# A nanobody against the UPF0102 protein ENH93_03745

The target was ENH93_03745, a UPF0102 protein from Gammaproteobacteria, or possibly one domain of it. The site combined a helical face with a nearby strand, and the binder was a 114-residue nanobody.

Target sequence: MKPNDNTRHQSGPQPVAPAKRRATGLAHEVLAAQYLTRQGLHLIESNFNCRVGEIDLIMKDEDTLVFVEVRYRTRADFMDPVTSVDYRKQKKLLRSATTYLKYRGLTDRVPCRIDVLGIRQSGRQGETEFNWIKNAIQQRY

Starting nanobody: QVQLQESGGGLVQAGGSLRLSCAASGSVSSKDVFGWYRQAPGKQREFVAISGPTFILYAGSVKGRFTISRDNAKNTVYLQMNSLEPEDTAVYYCNVLVGNTIYWGQGTQVTVSA

All structures and binding outcomes here were computed, and none was measured. Numbering is sequential along each chain and follows no antibody scheme. Each variant was made from, and compared with, the best design so far, called the incumbent.

## The CDR3 loop

With L97F, the binder was predicted to bind the target about equally well. Neither the starting nanobody nor this variant could be placed reliably on the target, so there were no contacts to interpret.

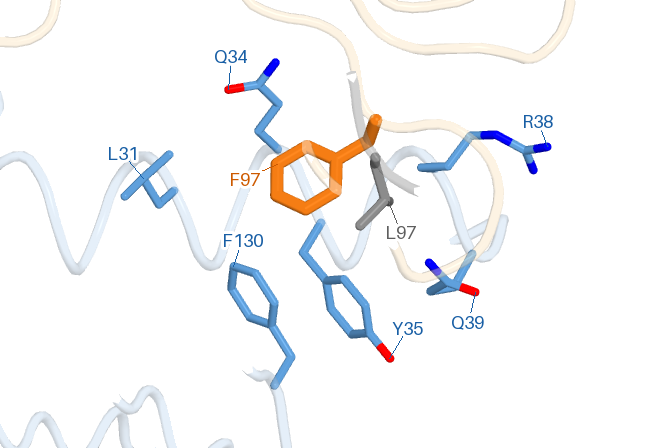
L97F, with the old side chain in gray, the new in orange, and target residues including Tyr35, Arg38 and Phe130 in blue. The close-ups each come from a single predicted structure, whose polar contacts are dashed; the description keeps to bonds found in a majority of the models.

The T101H variant's predicted affinity decreased. The binding mode remained uncertain with histidine in place of threonine, leaving the loss unexplained.

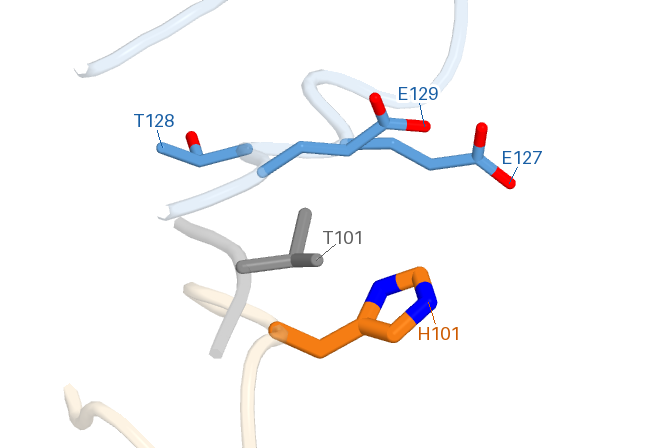
T101H with target Glu127, Thr128 and Glu129.

With L97Y, the modelled binder held the target less firmly. Tyrosine differs from the tolerated phenylalanine only by a hydroxyl, but without a dependable pose its cost could not be traced to a contact.

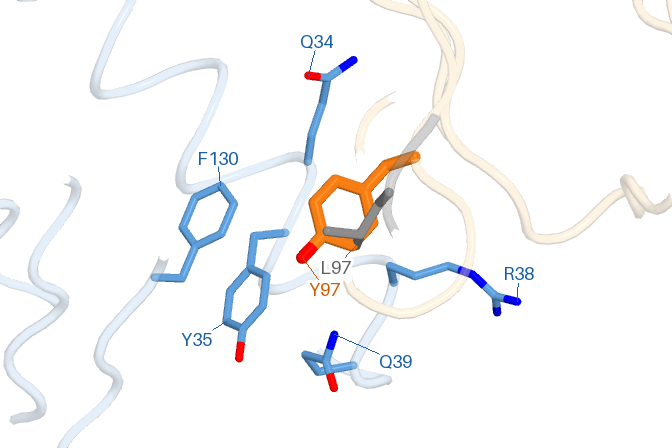
L97Y with target Gln34, Tyr35, Arg38 and Phe130.

The modelled complex suggested that T101I tightened binding, and this variant became the incumbent. A well-defined pose emerged, with binder Ile101 resting against target Glu127. Isoleucine keeps threonine's branching but is wholly nonpolar, which may have suited the aliphatic stem of the glutamate.

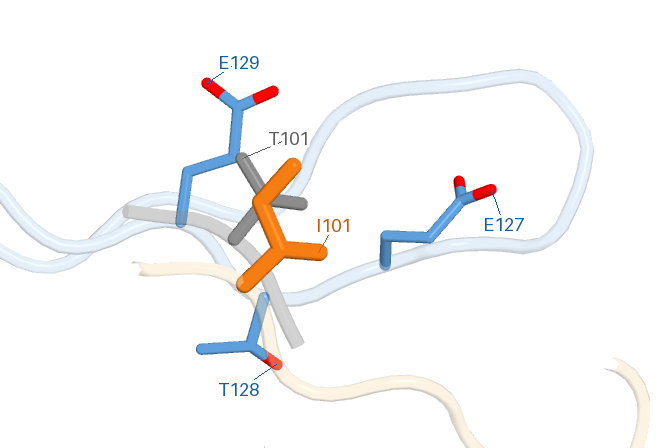
T101I with target Glu127, Thr128 and Glu129.

Introduced into the new incumbent, L97I produced essentially no change in predicted binding and was not kept. Binder Leu97 had touched target Tyr35, Arg38 and Phe130, and isoleucine exchanged Arg38 for Gln34. The pose moved, separating binder Ile101 from target Glu127 and breaking the backbone hydrogen bonds from binder Asn100 and Ile102 to target Phe130 and Thr128, respectively. The contacts did not explain why these losses cost so little.

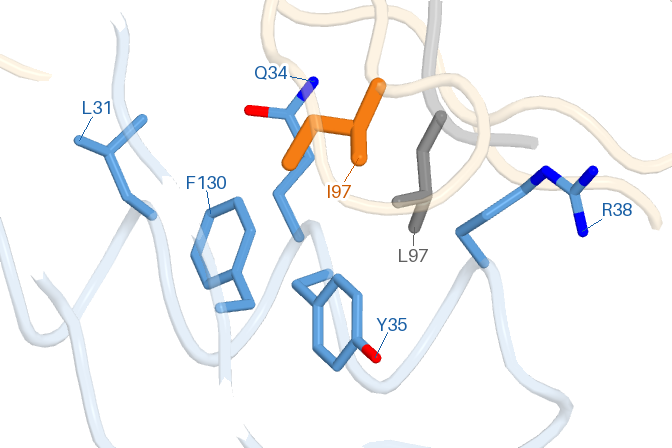
L97I with target Gln34, Tyr35, Arg38 and Phe130.

## The loops around the target helix

With L57Q in CDR2, the binder was expected to bind worse. Binder Leu57 had no persistent contact with the target, yet glutamine left the pose uncertain, so the effect may have been indirect.

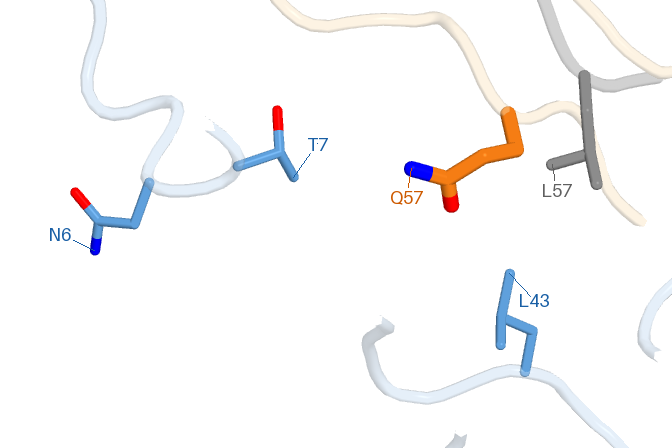
L57Q with target Asn6, Thr7 and Leu43.

When L97F was tried again, now alongside Ile101, predicted affinity was roughly maintained, and leucine stayed. The ring kept leucine's partners and also reached target Leu31 and Gln34, while in the shifted pose the backbone of binder Gly99 bonded to target Gln39. However, the same strand contacts disappeared as with L97I. Gains on the helix plausibly offset losses on the strand.

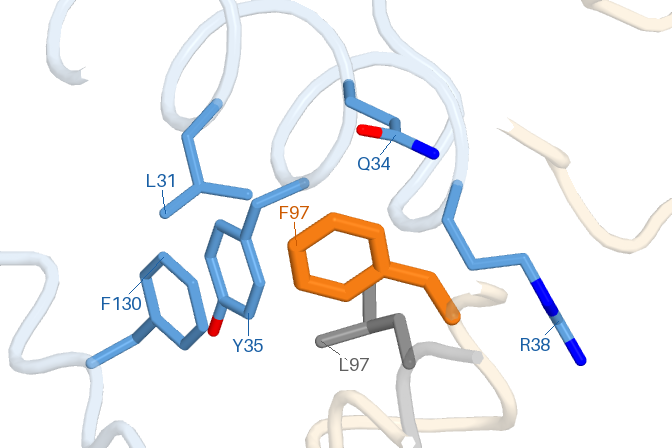
L97F with target Leu31, Gln34, Tyr35, Arg38 and Phe130.

With V33N in CDR1, the modelled binder held the target far more firmly, and the edit was carried forward. Binder Val33 had lain against target Gln34 and Arg38, hydrogen bonding to Gln34 through its own backbone. In an adjusted pose, asparagine still leaned on Arg38 but bonded to target Thr37 and the backbone of Gln34. Its short amide can both donate and accept hydrogen bonds, and probably satisfied polar groups that valine's side chain could only cover.

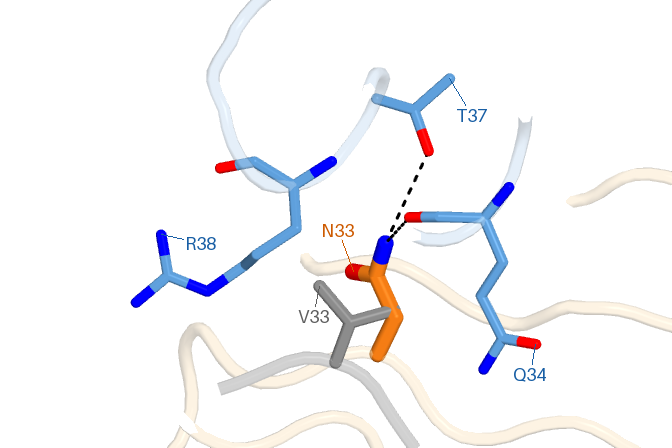
V33N with target Gln34, Thr37 and Arg38.

## The strand pairing and CDR1

The modelled complex suggested that I102F greatly loosened binding. Binder Ile102 had nestled among target Leu31, Thr128 and Phe130 while pairing its backbone with Thr128. With phenylalanine no reliable pose remained, perhaps because the rigid ring was too bulky for this junction of helix and strand.

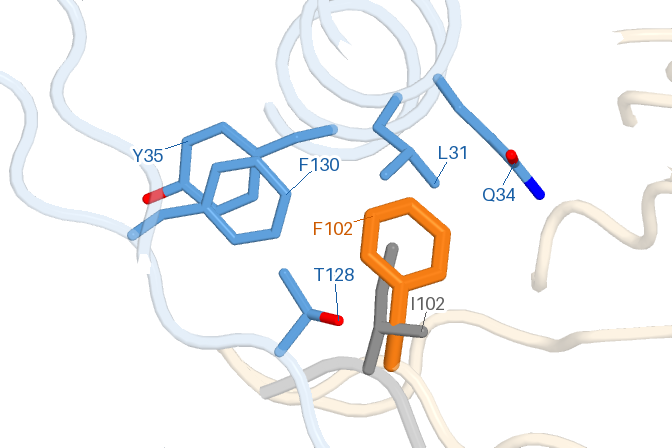
I102F with target Leu31, Thr128 and Phe130.

Introduced into the incumbent, N33E produced a loss in predicted binding. The pose shifted, and glutamate touched target Gln34 and Arg38 but made neither of asparagine's hydrogen bonds, nor a salt bridge to the arginine. A longer side chain with no hydrogen bond donor apparently matched this spot less well.

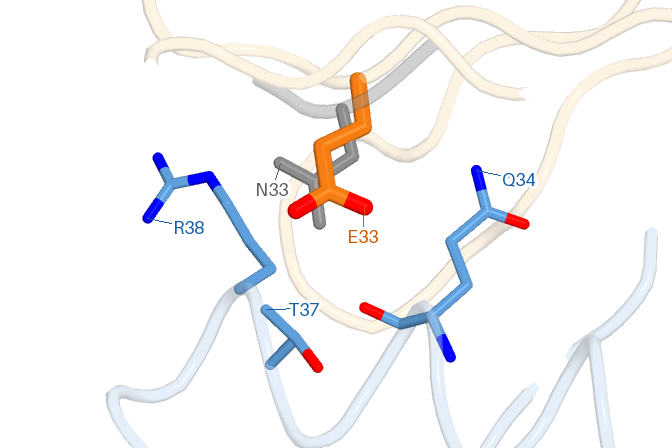
N33E with target Gln34, Thr37 and Arg38.

With G35D, the binder was predicted to bind far worse. Binder Gly35 had only grazed target Gln34, and the aspartate variant could not be placed with confidence. There was probably little room for a side chain, particularly a charged one that would have to shed water.

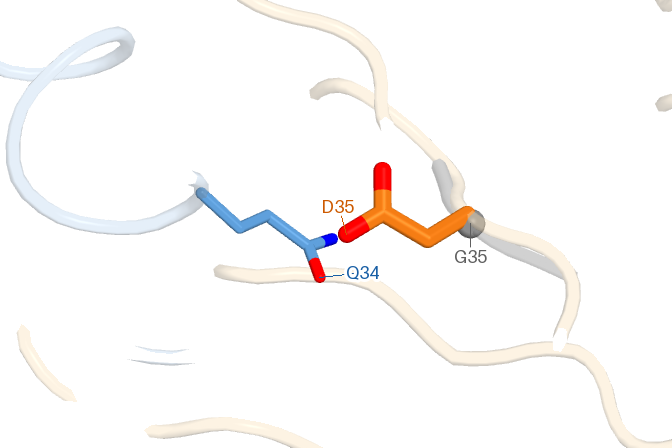
G35D, laid onto the earlier design's pose, with target Gln34.

The I102L variant's computed affinity was about the same, so isoleucine stayed. In a shifted pose, leucine kept the backbone bond and packing with target Thr128 but lost Leu31 and Phe130. Together with the phenylalanine result, this suggested that preserving the strand pairing mattered more than the exact side-chain contacts.

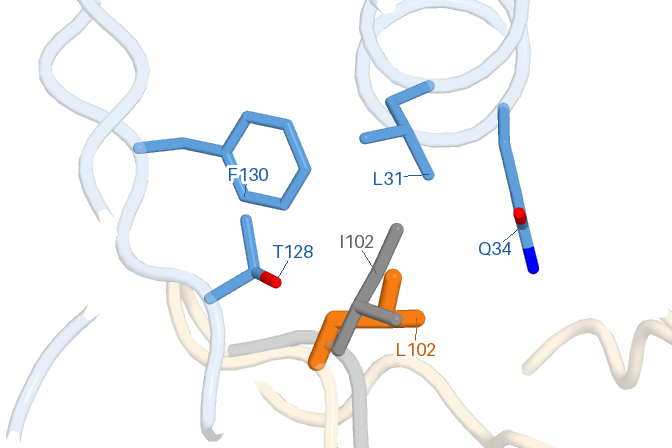
I102L with target Leu31, Thr128 and Phe130.

With N33I, the modelled binder held the target much less firmly. Isoleucine contacted target Gln34, Thr37 and Arg38 and bonded to Gln34 through its backbone, and the altered pose also brought binder Leu97 against Gln34. The extra packing seemingly could not replace the amide's hydrogen bonds, consistent with valine's weaker showing here.

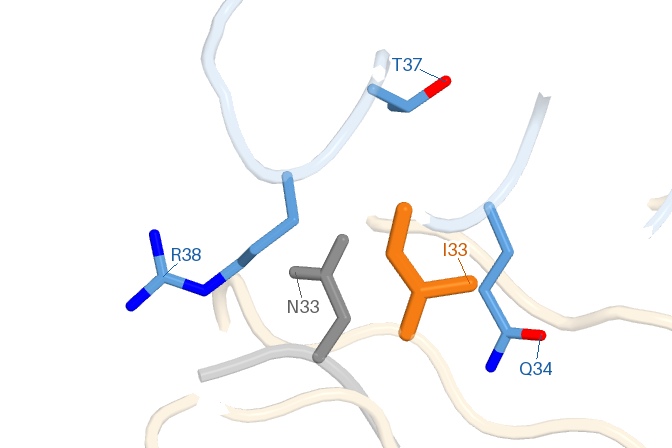
N33I with target Gln34, Thr37 and Arg38.

## The helical face and its rim

The modelled complex suggested that L57K left binding about the same, and it was not kept. Where leucine had no regular partner, lysine just brushed target Leu43 in a shifted pose. The contacts did not reveal why lysine was tolerated when glutamine, in an earlier incumbent, was not.

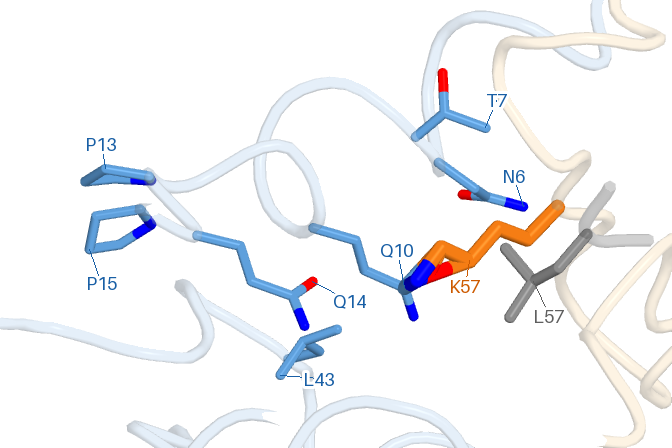
L57K with target residues including Gln10, Gln14 and Leu43.

Introduced into the incumbent, K31S produced no appreciable change in predicted binding, and lysine stayed. The pose moved, and binder Ser31 retained the backbone hydrogen bond to target Arg38 while adding one from its hydroxyl. Such a bond may yield little when water can serve the same groups.

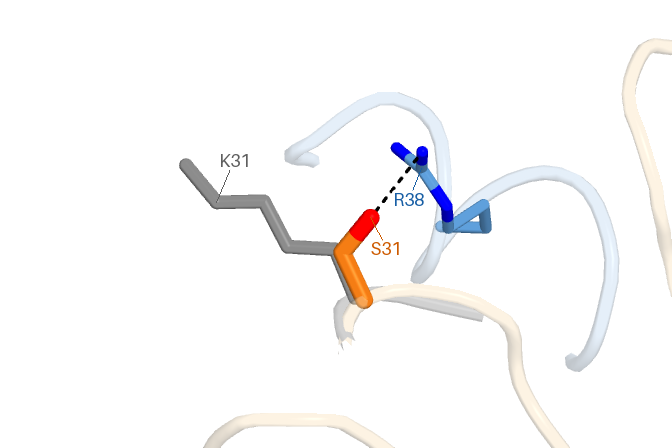
K31S with target Arg38.

With L97V, the binder was predicted to bind better, and this variant became the incumbent. Valine kept target Tyr35 and Arg38 and exchanged Phe130 for Gln34. As the pose adjusted, the backbone of binder Gly99 bonded to target Gln39, while binder Trp104 paired its backbone with target Gly126 and settled against Glu127. The smaller side chain may have let helix and strand engage together, whereas isoleucine and phenylalanine had sacrificed strand contacts, although both were tried before V33N.

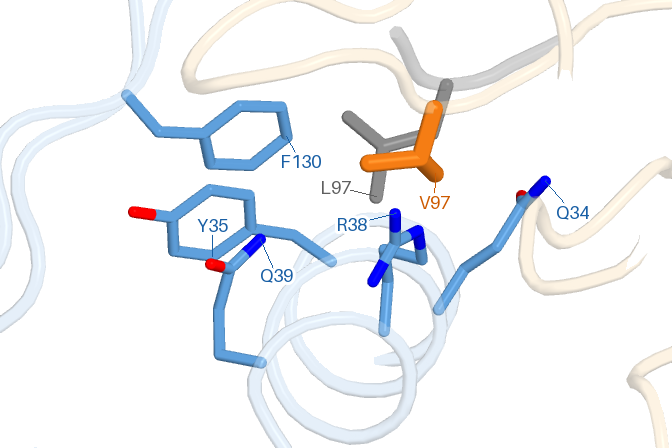
L97V with target Gln34, Tyr35, Arg38, Gln39 and Phe130.

The F55Y variant's predicted affinity was essentially maintained, leaving the incumbent unchanged. Tyrosine lay against target Thr37 as phenylalanine had and added a hydrogen bond to it, but the backbone of binder Asn33 lost its bond to target Gln34. The two changes may have cancelled.

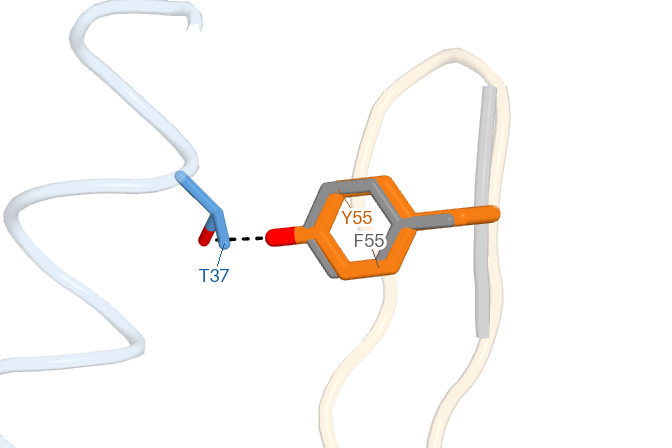
F55Y with target Thr37, the old binder laid onto the new pose.

## The whole interface

The best design carried T101I, V33N and L97V. It had a confidently modelled interface and was predicted to bind far better than the starting nanobody.

Final nanobody: QVQLQESGGGLVQAGGSLRLSCAASGSVSSKDNFGWYRQAPGKQREFVAISGPTFILYAGSVKGRFTISRDNAKNTVYLQMNSLEPEDTAVYYCNVVVGNIIYWGQGTQVTVSA

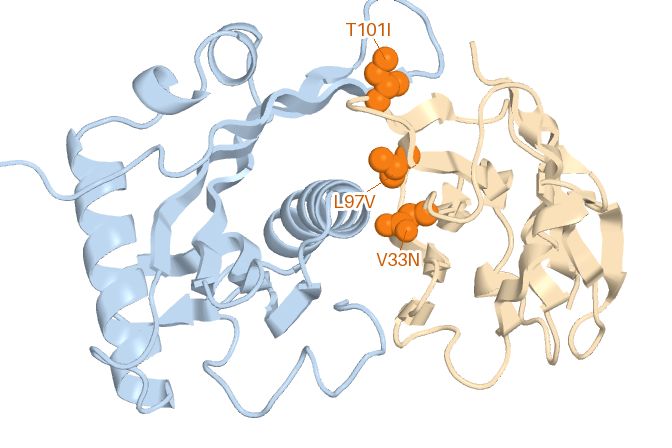
The final complex, with the target in pale blue, the binder in pale orange and the side chains that differ from the start as orange spheres.

Along the target helix, the predictions favored a short amide at binder position 33, bonding to target Gln34 and Thr37, and a compact hydrophobic residue at 97. Unedited residues surrounded them: binder Asp32 formed a salt bridge with target Arg38, binder Tyr37 and Asn95 hydrogen bonded to target Gln34, and binder Tyr37 and Phe47 covered target Val30.

Along the strand, they favored backbone pairing of binder Asn100, Ile102 and Trp104 with target Phe130, Thr128 and Gly126, supported by isoleucine at binder position 101 and isoleucine or leucine at 102.

Extra hydrogen bonds from binder positions 31 and 55 brought no predicted gain. The models argued against histidine at 101, tyrosine at 97, glutamine at 57 and glutamate at 33, and most strongly against a branched hydrophobic residue at 33, aspartate in place of Gly35, and phenylalanine at 102.